The starting design is a 114-residue nanobody (VHH) directed against a type VII toxin-antitoxin system MntA family adenylyltransferase antitoxin from Lysinibacillus. All structures and outcomes here are computer predictions, not experimental measurements.

Target sequence: MQRNWQKVVVEKLATAVKPAFVIVFGYYARGSAREDSDLDIAYFADKPLSSYERFLLAGEIAQACNVDIDLVDMKTVDTVFAAQIFSSGMVIDR

Starting design: QVQLVETGGGLVQPGGSLRLSCTASGFNFSVFKMTWYRQAPGKQRELVAVISGIRGSTNYTDSVRGRFTISRDNTKNMVYLQMNSLKPEDTAVYYCNVRGTESWGQGTQVTVSS

Co-folded model of the target and the binder:
Amino acid sequence: MQRNWQKVVVEKLATAVKPAFVIVFGYYARGSAREDSDLDIAYFADKPLSSYERFLLAGEIAQACNVDIDLVDMKTVDTVFAAQIFSSGMVIDR
Amino acid sequence: QVQLVETGGGLVQPGGSLRLSCTASGFNFSVFKMTWYRQAPGKQRELVAVISGIRGSTNYTDSVRGRFTISRDNTKNMVYLQMNSLKPEDTAVYYCNVRGTESWGQGTQVTVSS
Repeated sequence: MQRNWQKVVVEKLATAVKPAFVIVFGYYARGSAREDSDLDIAYFADKPLSSYERFLLAGEIAQACNVDIDLVDMKTVDTVFAAQIFSSGMVIDR
Repeated sequence: QVQLVETGGGLVQPGGSLRLSCTASGFNFSVFKMTWYRQAPGKQRELVAVISGIRGSTNYTDSVRGRFTISRDNTKNMVYLQMNSLKPEDTAVYYCNVRGTESWGQGTQVTVSS
């Protein structure tokens, strides 16, 4: 996994969607990630991406960070999932 | 455009073996997690096995662990499912998939019958 992965994630998302914020959630946010853990990333941005465009972006981030990526647009999740991301996530934003 | 084509299904006796193949195109295959699902008649589609893109890590649903092996060949954009010790309850249409798209192939039928 890329040593500077937080910086890489933020830079890739800034270029693609200019997010208001970026949150790491799941195992990486809890400090319990293993070698085979996905890096779970959520973002909030005004610029819309199609599901396919977001899929391609996730692949770019995965390649650059050398880790499997789950990329979530906060505008597409229900209220329960959003609350879980906010309550357990770590903002790595700007 | 994402395309997924499953092959290798067939009719086998209990205890037999089959090897399923999935050819993928239209995306950077090597960095994406690939999954095998199956769907028996009248049931919901269920996860069978997953293999990560970057690390090659594998995981399985409990009912197939130790009998099935998922693998991938990133040079050929292929995912495989080696199925051993097949049981009648493994009868289903098998699909490969990549998370993040709604693209599905036609699947390949596996029938385990005496």

Numbering is sequential along each chain, with no antibody scheme. CDR1 and CDR3 meet a target helix, where binder F27, F32, V98 and T101 surround target F55. CDR2 lies along the target's N66–D68 loop. Binder K33, R55 and R99 form salt bridges with target D38, E35 and D70, respectively.

Each mutant is built on and compared with the parent, the best design so far. Its mutations are dropped unless it becomes the new parent.

## Mutant 1: F27E

Binder F27, in CDR1, packs against target F55. With F27E, predicted binding falls sharply, and no reliable pose emerges. A carboxylate is probably a poor neighbor for the target's nonpolar ring.

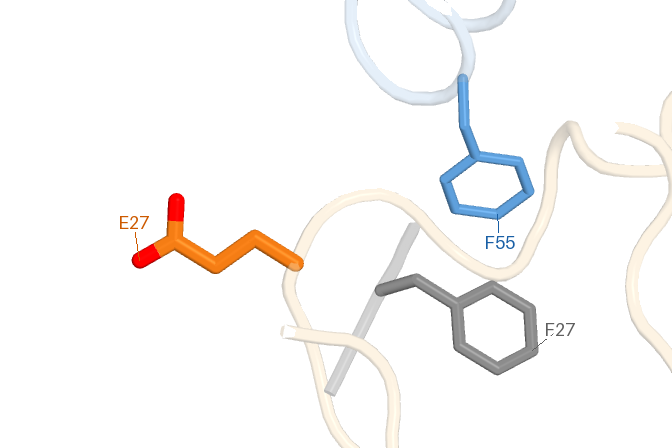
F27E beside target F55, with the old side chain in gray, the new one in orange and target residues in blue. These views use one predicted model apiece and draw its polar contacts as dashes; the text follows the consensus of the predictions, so the two can differ.

## Mutant 2: V31I+S57T+T101S

Binder V31 rests on target G59 and Q63, S57 grazes target D36, and T101 contacts target F55. Adding these mutations should weaken binding. The complex has no dependable pose, and none of the three conservative changes can be singled out.

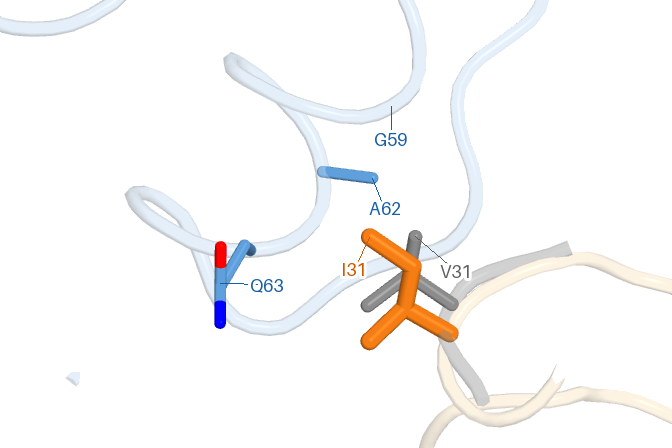
V31I with target G59, A62 and Q63.

## Mutant 3: I54K

Binder I54, in CDR2, lies against target N66, V67 and D68. Swapping in lysine is expected to leave a weaker binder. Its placement is uncertain, but a flexible, charged side chain may pack poorly here despite the acidic residues nearby.

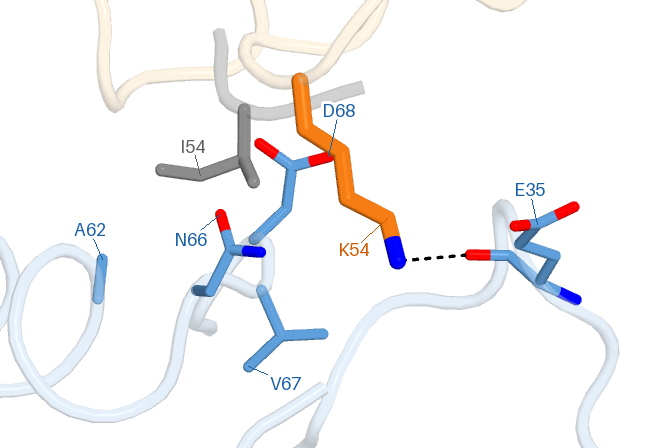
I54K with target E35, A62 and N66–D68.

## Mutant 4: K33Y+I54E+G100Y

Binder K33 pairs with target D38, I54 covers the N66–D68 loop, and G100 sits at the edge of target S51 and F55. For this mutant, computed binding is much lower, with no settled pose. Removing a positive charge and adding a negative one near the target's aspartates may contribute, although neither effect is isolated.

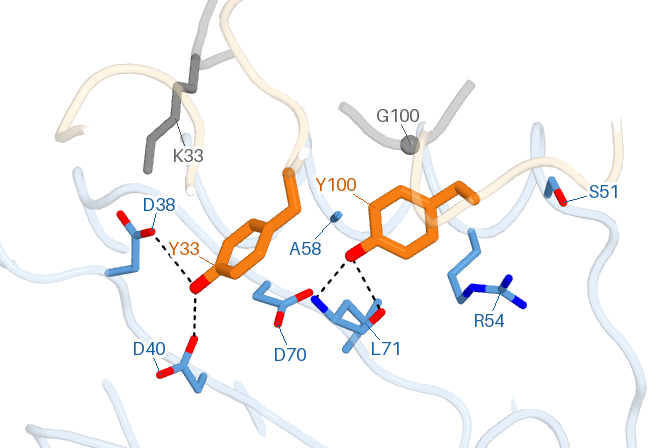
G100Y and K33Y with target residues including D38, S51 and D70.

## Mutant 5: F32E

Binder F32, in CDR1, packs on target F55 and G59. When F32E is modeled, the complex is destabilized and lacks a trustworthy pose. Glutamate likely cannot replace a ring on the flat helix surface that glycine leaves exposed.

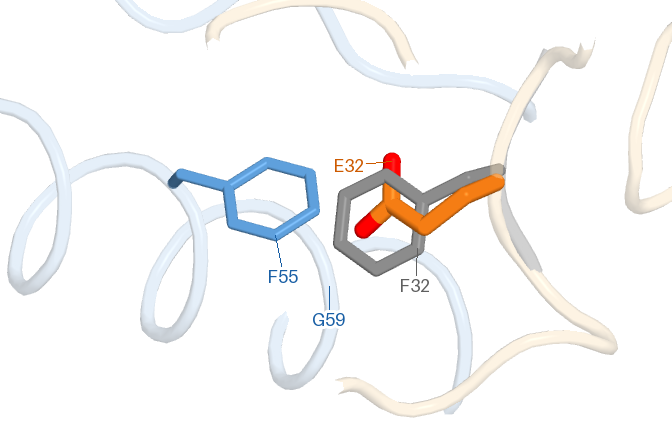
F32E with target F55 and G59.

## Mutant 6: R55M+R99K

Binder R55 meets target E35 through packing, a salt bridge and a hydrogen bond to its backbone, while R99 pairs with target D70. Predicted binding goes up, and this mutant becomes the parent. Binder M55 keeps only the packing on E35, and K99 retains the D70 salt bridge. The polar links to E35 therefore seem dispensable, but the contacts do not explain the gain.

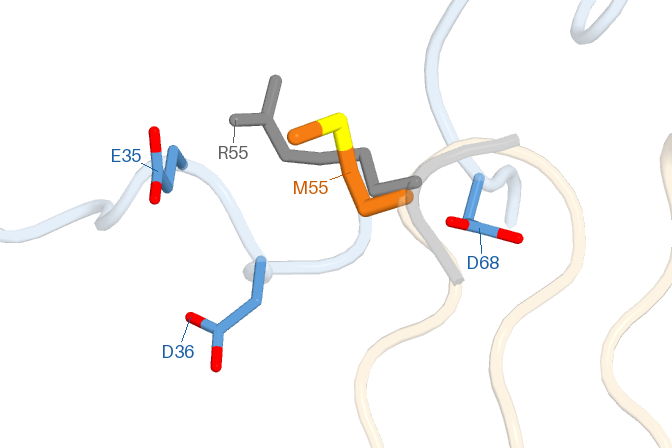
R55M with target E35, D36 and D68.

## Mutant 7: G100V

Binder G100, in CDR3, makes marginal contact with target S51 and F55. Introducing valine should make binding much weaker. No clear pose results, possibly because a side chain branched next to the backbone restricts the shape of CDR3.

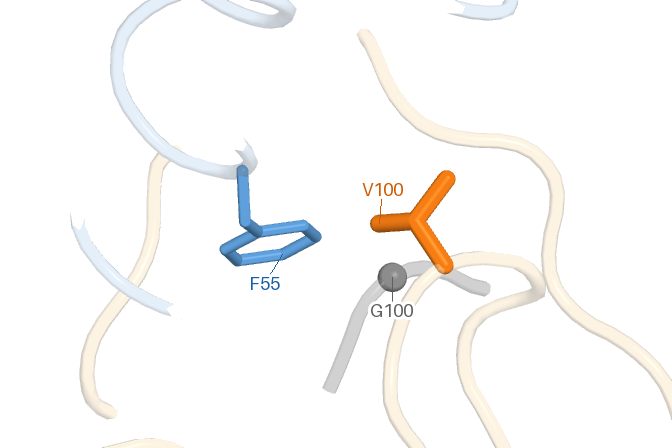
G100V beside target F55.

## Mutant 8: S52T+I54G

Binder S52 brushes target D68, while I54 packs along N66–D68 and hydrogen-bonds to D68 through its backbone. These substitutions are expected to leave a far weaker binder, and its position is unresolved. Glycine removes the packing side chain and may loosen CDR2, though S52T could also matter.

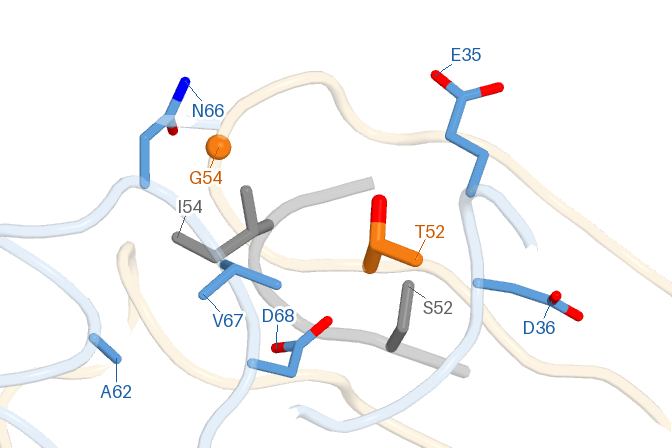
I54G and S52T with target E35, D36, A62 and N66–D68.

## Mutant 9: G26L+G100Y

The backbone of binder G26 hydrogen-bonds to target Y52, and G100 lies just within reach of target S51 and F55. Computed binding is about steady, and the parent stays.

Binder L26 trades that hydrogen bond for packing on target F55, and Y100 packs on S51, Y52 and F55. CDR2 gains contacts with target D68 and A62, but binder F27 and T101 lose theirs with F55, so gains and losses may cancel. In this combination, position 100 accommodates a large residue, which argues against size alone explaining G100V.

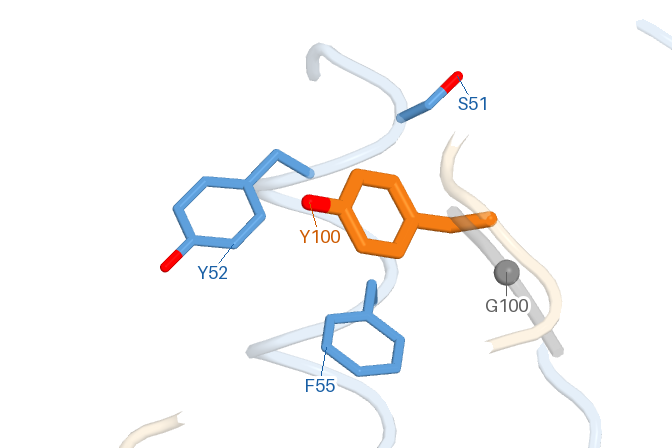
G100Y with target S51, Y52 and F55.

## Mutant 10: F27L+F32I+S52R

Binder F27 and F32 both contact target F55, and S52 sits loosely by target D68. In the model, this combination strongly destabilizes the complex, leaving no credible pose. Aliphatic side chains may not reproduce the rings' packing, but the bulky arginine is another possible cause.

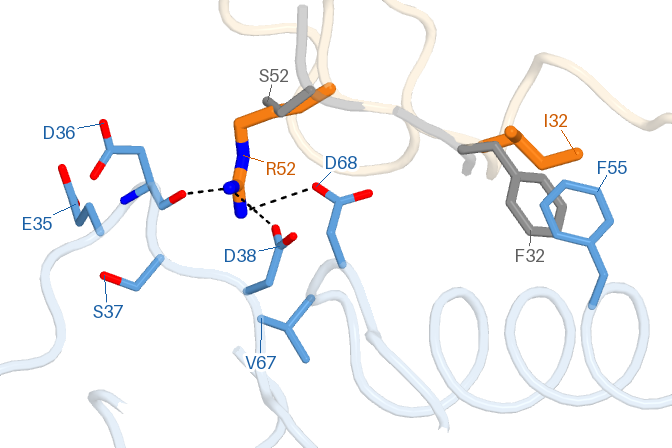
S52R and F32I with target E35–D38, F55, V67 and D68.

## Mutant 11: V31Y+I54H

Binder V31 contacts target G59, A62 and Q63, and I54 lies along N66–D68. Predicted binding goes down. Binder Y31 packs on and hydrogen-bonds to Q63 but loses G59 and A62. Binder H54 adds a hydrogen bond to the N66 backbone and keeps its own backbone bond to D68, but no longer packs on D68. The new polar contacts may not repay the lost packing.

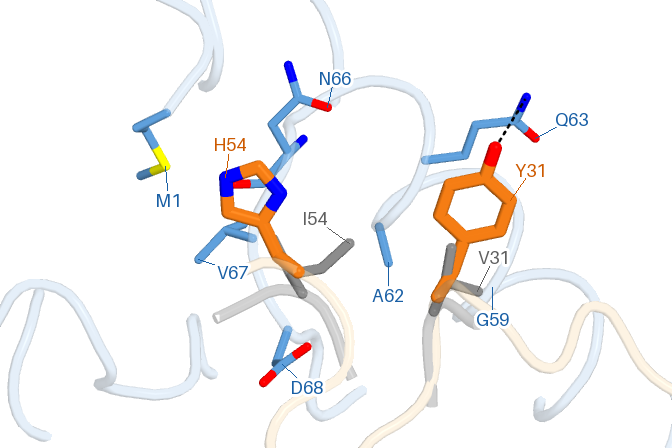
I54H and V31Y with target residues including G59, A62, Q63 and N66–D68.

## Mutant 12: N28H

Binder N28, in CDR1, hydrogen-bonds to target Q63. Histidine here should make binding weaker. It retains a hydrogen bond and adds packing on Q63, so the contacts do not account for the decline.

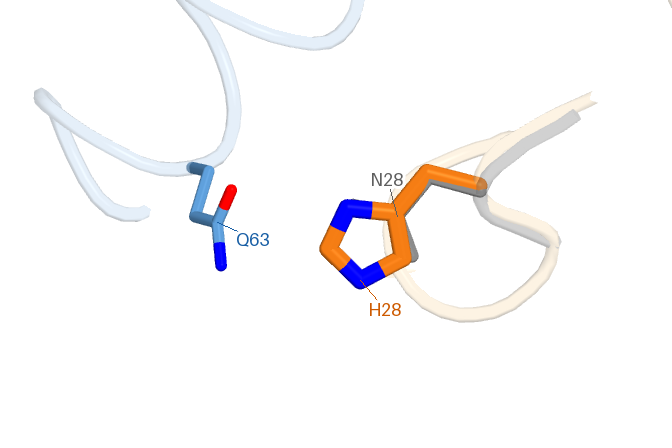
N28H beside target Q63.

## Mutant 13: F27I+K33N+I54L

Binder F27 contacts target F55, K33 pairs with target D38, and I54 covers the N66–D68 loop. Swapping in all three mutations is expected to leave a much weaker binder, with no reliable pose. Losing both a ring and a positive charge is a plausible cause, though individual effects cannot be separated.

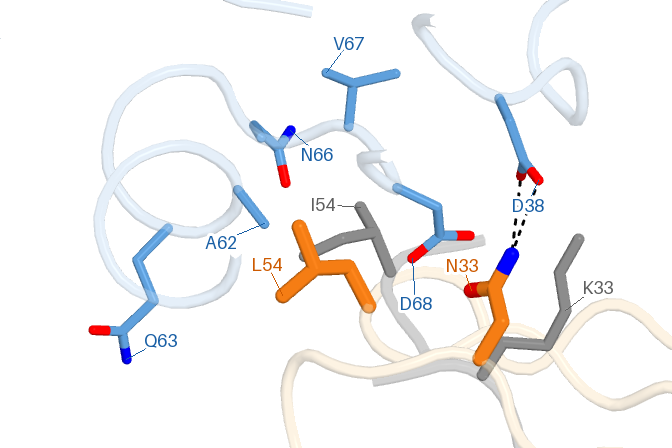
I54L and K33N with target D38, A62, Q63 and N66–D68.

## Mutant 14: F32Y

Binder F32 lies against target F55 and G59. For F32Y, computed binding is much higher, and this mutant becomes the parent. Tyrosine preserves the packing and adds hydrogen bonding to the backbone of F55 and G59. Its hydroxyl probably anchors a ring that already fits the helix.

Elsewhere, binder S52 and the M55 backbone gain hydrogen bonds to target D68, and M55 reaches target D36. Binder G26 loses its bond to target Y52.

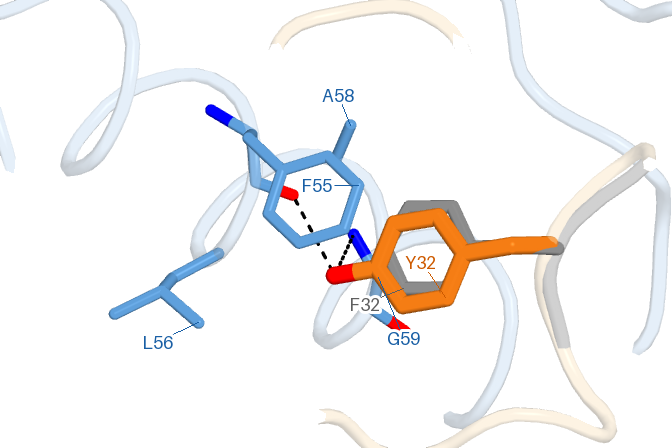
F32Y with target F55, L56, A58 and G59.

## Mutant 15: V31L+Y32F+K33V

Binder V31 rests on target G59 and Q63, Y32 packs on and hydrogen-bonds to the helix, and K33 pairs with target D38. The modeled complex is greatly destabilized, and its pose is uncertain. Y32F reverses the preceding gain and likely contributes, perhaps compounded by removal of the lysine's charge.

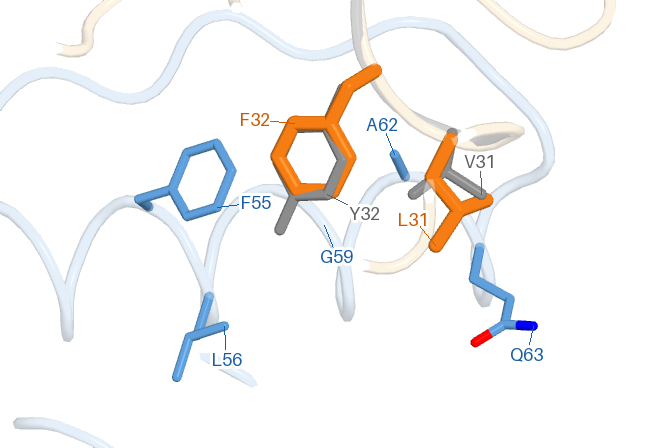
Y32F and V31L with target F55, L56, G59, A62 and Q63, the mutant overlaid on the parent's pose.

## Mutant 16: I54Y+M55G+T101S

Binder I54 packs along target N66–D68, M55 packs on target E35 and D36, and both bond to D68 through their backbones. Binder T101 touches target F55. Predicted binding goes up, and this mutant becomes the parent.

Binder Y54 packs only on N66, G55 has no persistent contact, and S101 still meets F55. Binder S52 and S57 lose their contacts with target D68 and D36. Meanwhile, binder V2 gains packing on target Y52, G26 regains its backbone bond to Y52, and E102 hydrogen-bonds to target S51. The nanobody may seat better on the helix as CDR2 relaxes its hold, but no single mutation can take the credit.

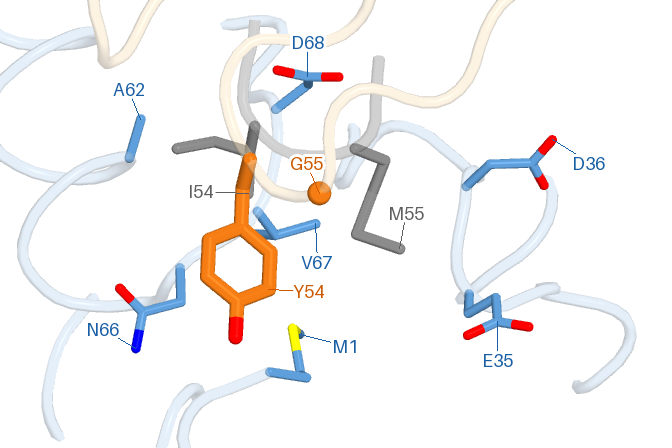
I54Y and M55G with target residues including E35, D36 and N66–D68.

## Mutant 17: S52G+G53D+S101R

Binder S52 is only just in contact with target D68, the G53 backbone hydrogen-bonds to D68, and S101 packs on target F55. These mutations should make binding much weaker.

The nanobody adopts a different pose. Binder G52 has no stable contact, D53 pairs with target R54, and R101 pairs with target D78 and packs on F81. An aspartate near D68 or a long cation beside F55 may disfavor the original placement.

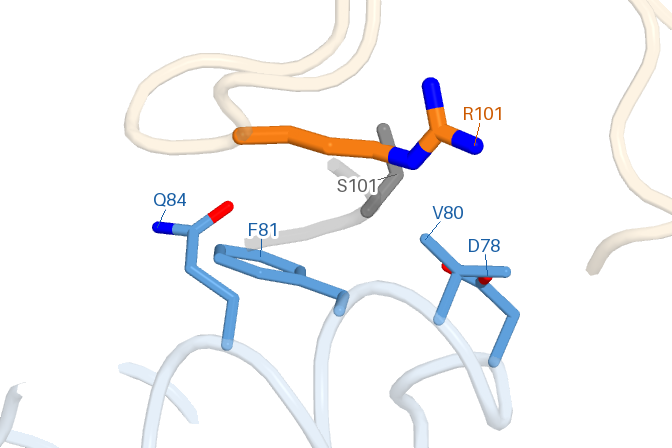
S101R with target D78, V80, F81 and Q84, the parent overlaid on the new pose.

## Final design and target preferences

Mutant 16 is the best design overall, differing from the start by F32Y+I54Y+R55G+R99K+T101S. Its predicted binding is far stronger than the starting design's, and its interface is modeled with confidence.

Final design: QVQLVETGGGLVQPGGSLRLSCTASGFNFSVYKMTWYRQAPGKQRELVAVISGYGGSTNYTDSVRGRFTISRDNTKNMVYLQMNSLKPEDTAVYYCNVKGSESWGQGTQVTVSS

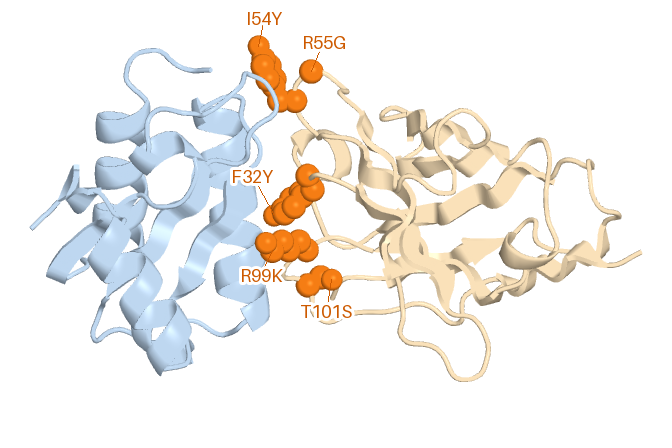
The final complex, with the target in pale blue, the binder in pale orange and side chains that differ from the start as orange spheres.

The predictions favor close packing around target F55, supplied by binder V2, F27, Y32, V98 and S101. The clearest preference is for tyrosine at binder position 32, where it both packs on the helix and hydrogen-bonds to its backbone. Phenylalanine at 27, asparagine at 28 and valine at 31 are worth retaining, although 31 changes only in combinations.

Toward the target's acidic residues, the models favor lysines at binder positions 33 and 99, facing D38 and D70, and glycine at 53, whose backbone bonds to D68. This support comes from contacts and combined mutations. Position 54 accepts isoleucine, or tyrosine alongside G55 and S101, and the salt bridge to target E35 appears unnecessary.

The predictions disfavor glutamate at binder positions 27 and 32, lysine at 54, histidine at 28 and valine at 100. Added contacts alone do not reliably improve modeled binding, particularly when they displace existing packing on the helix.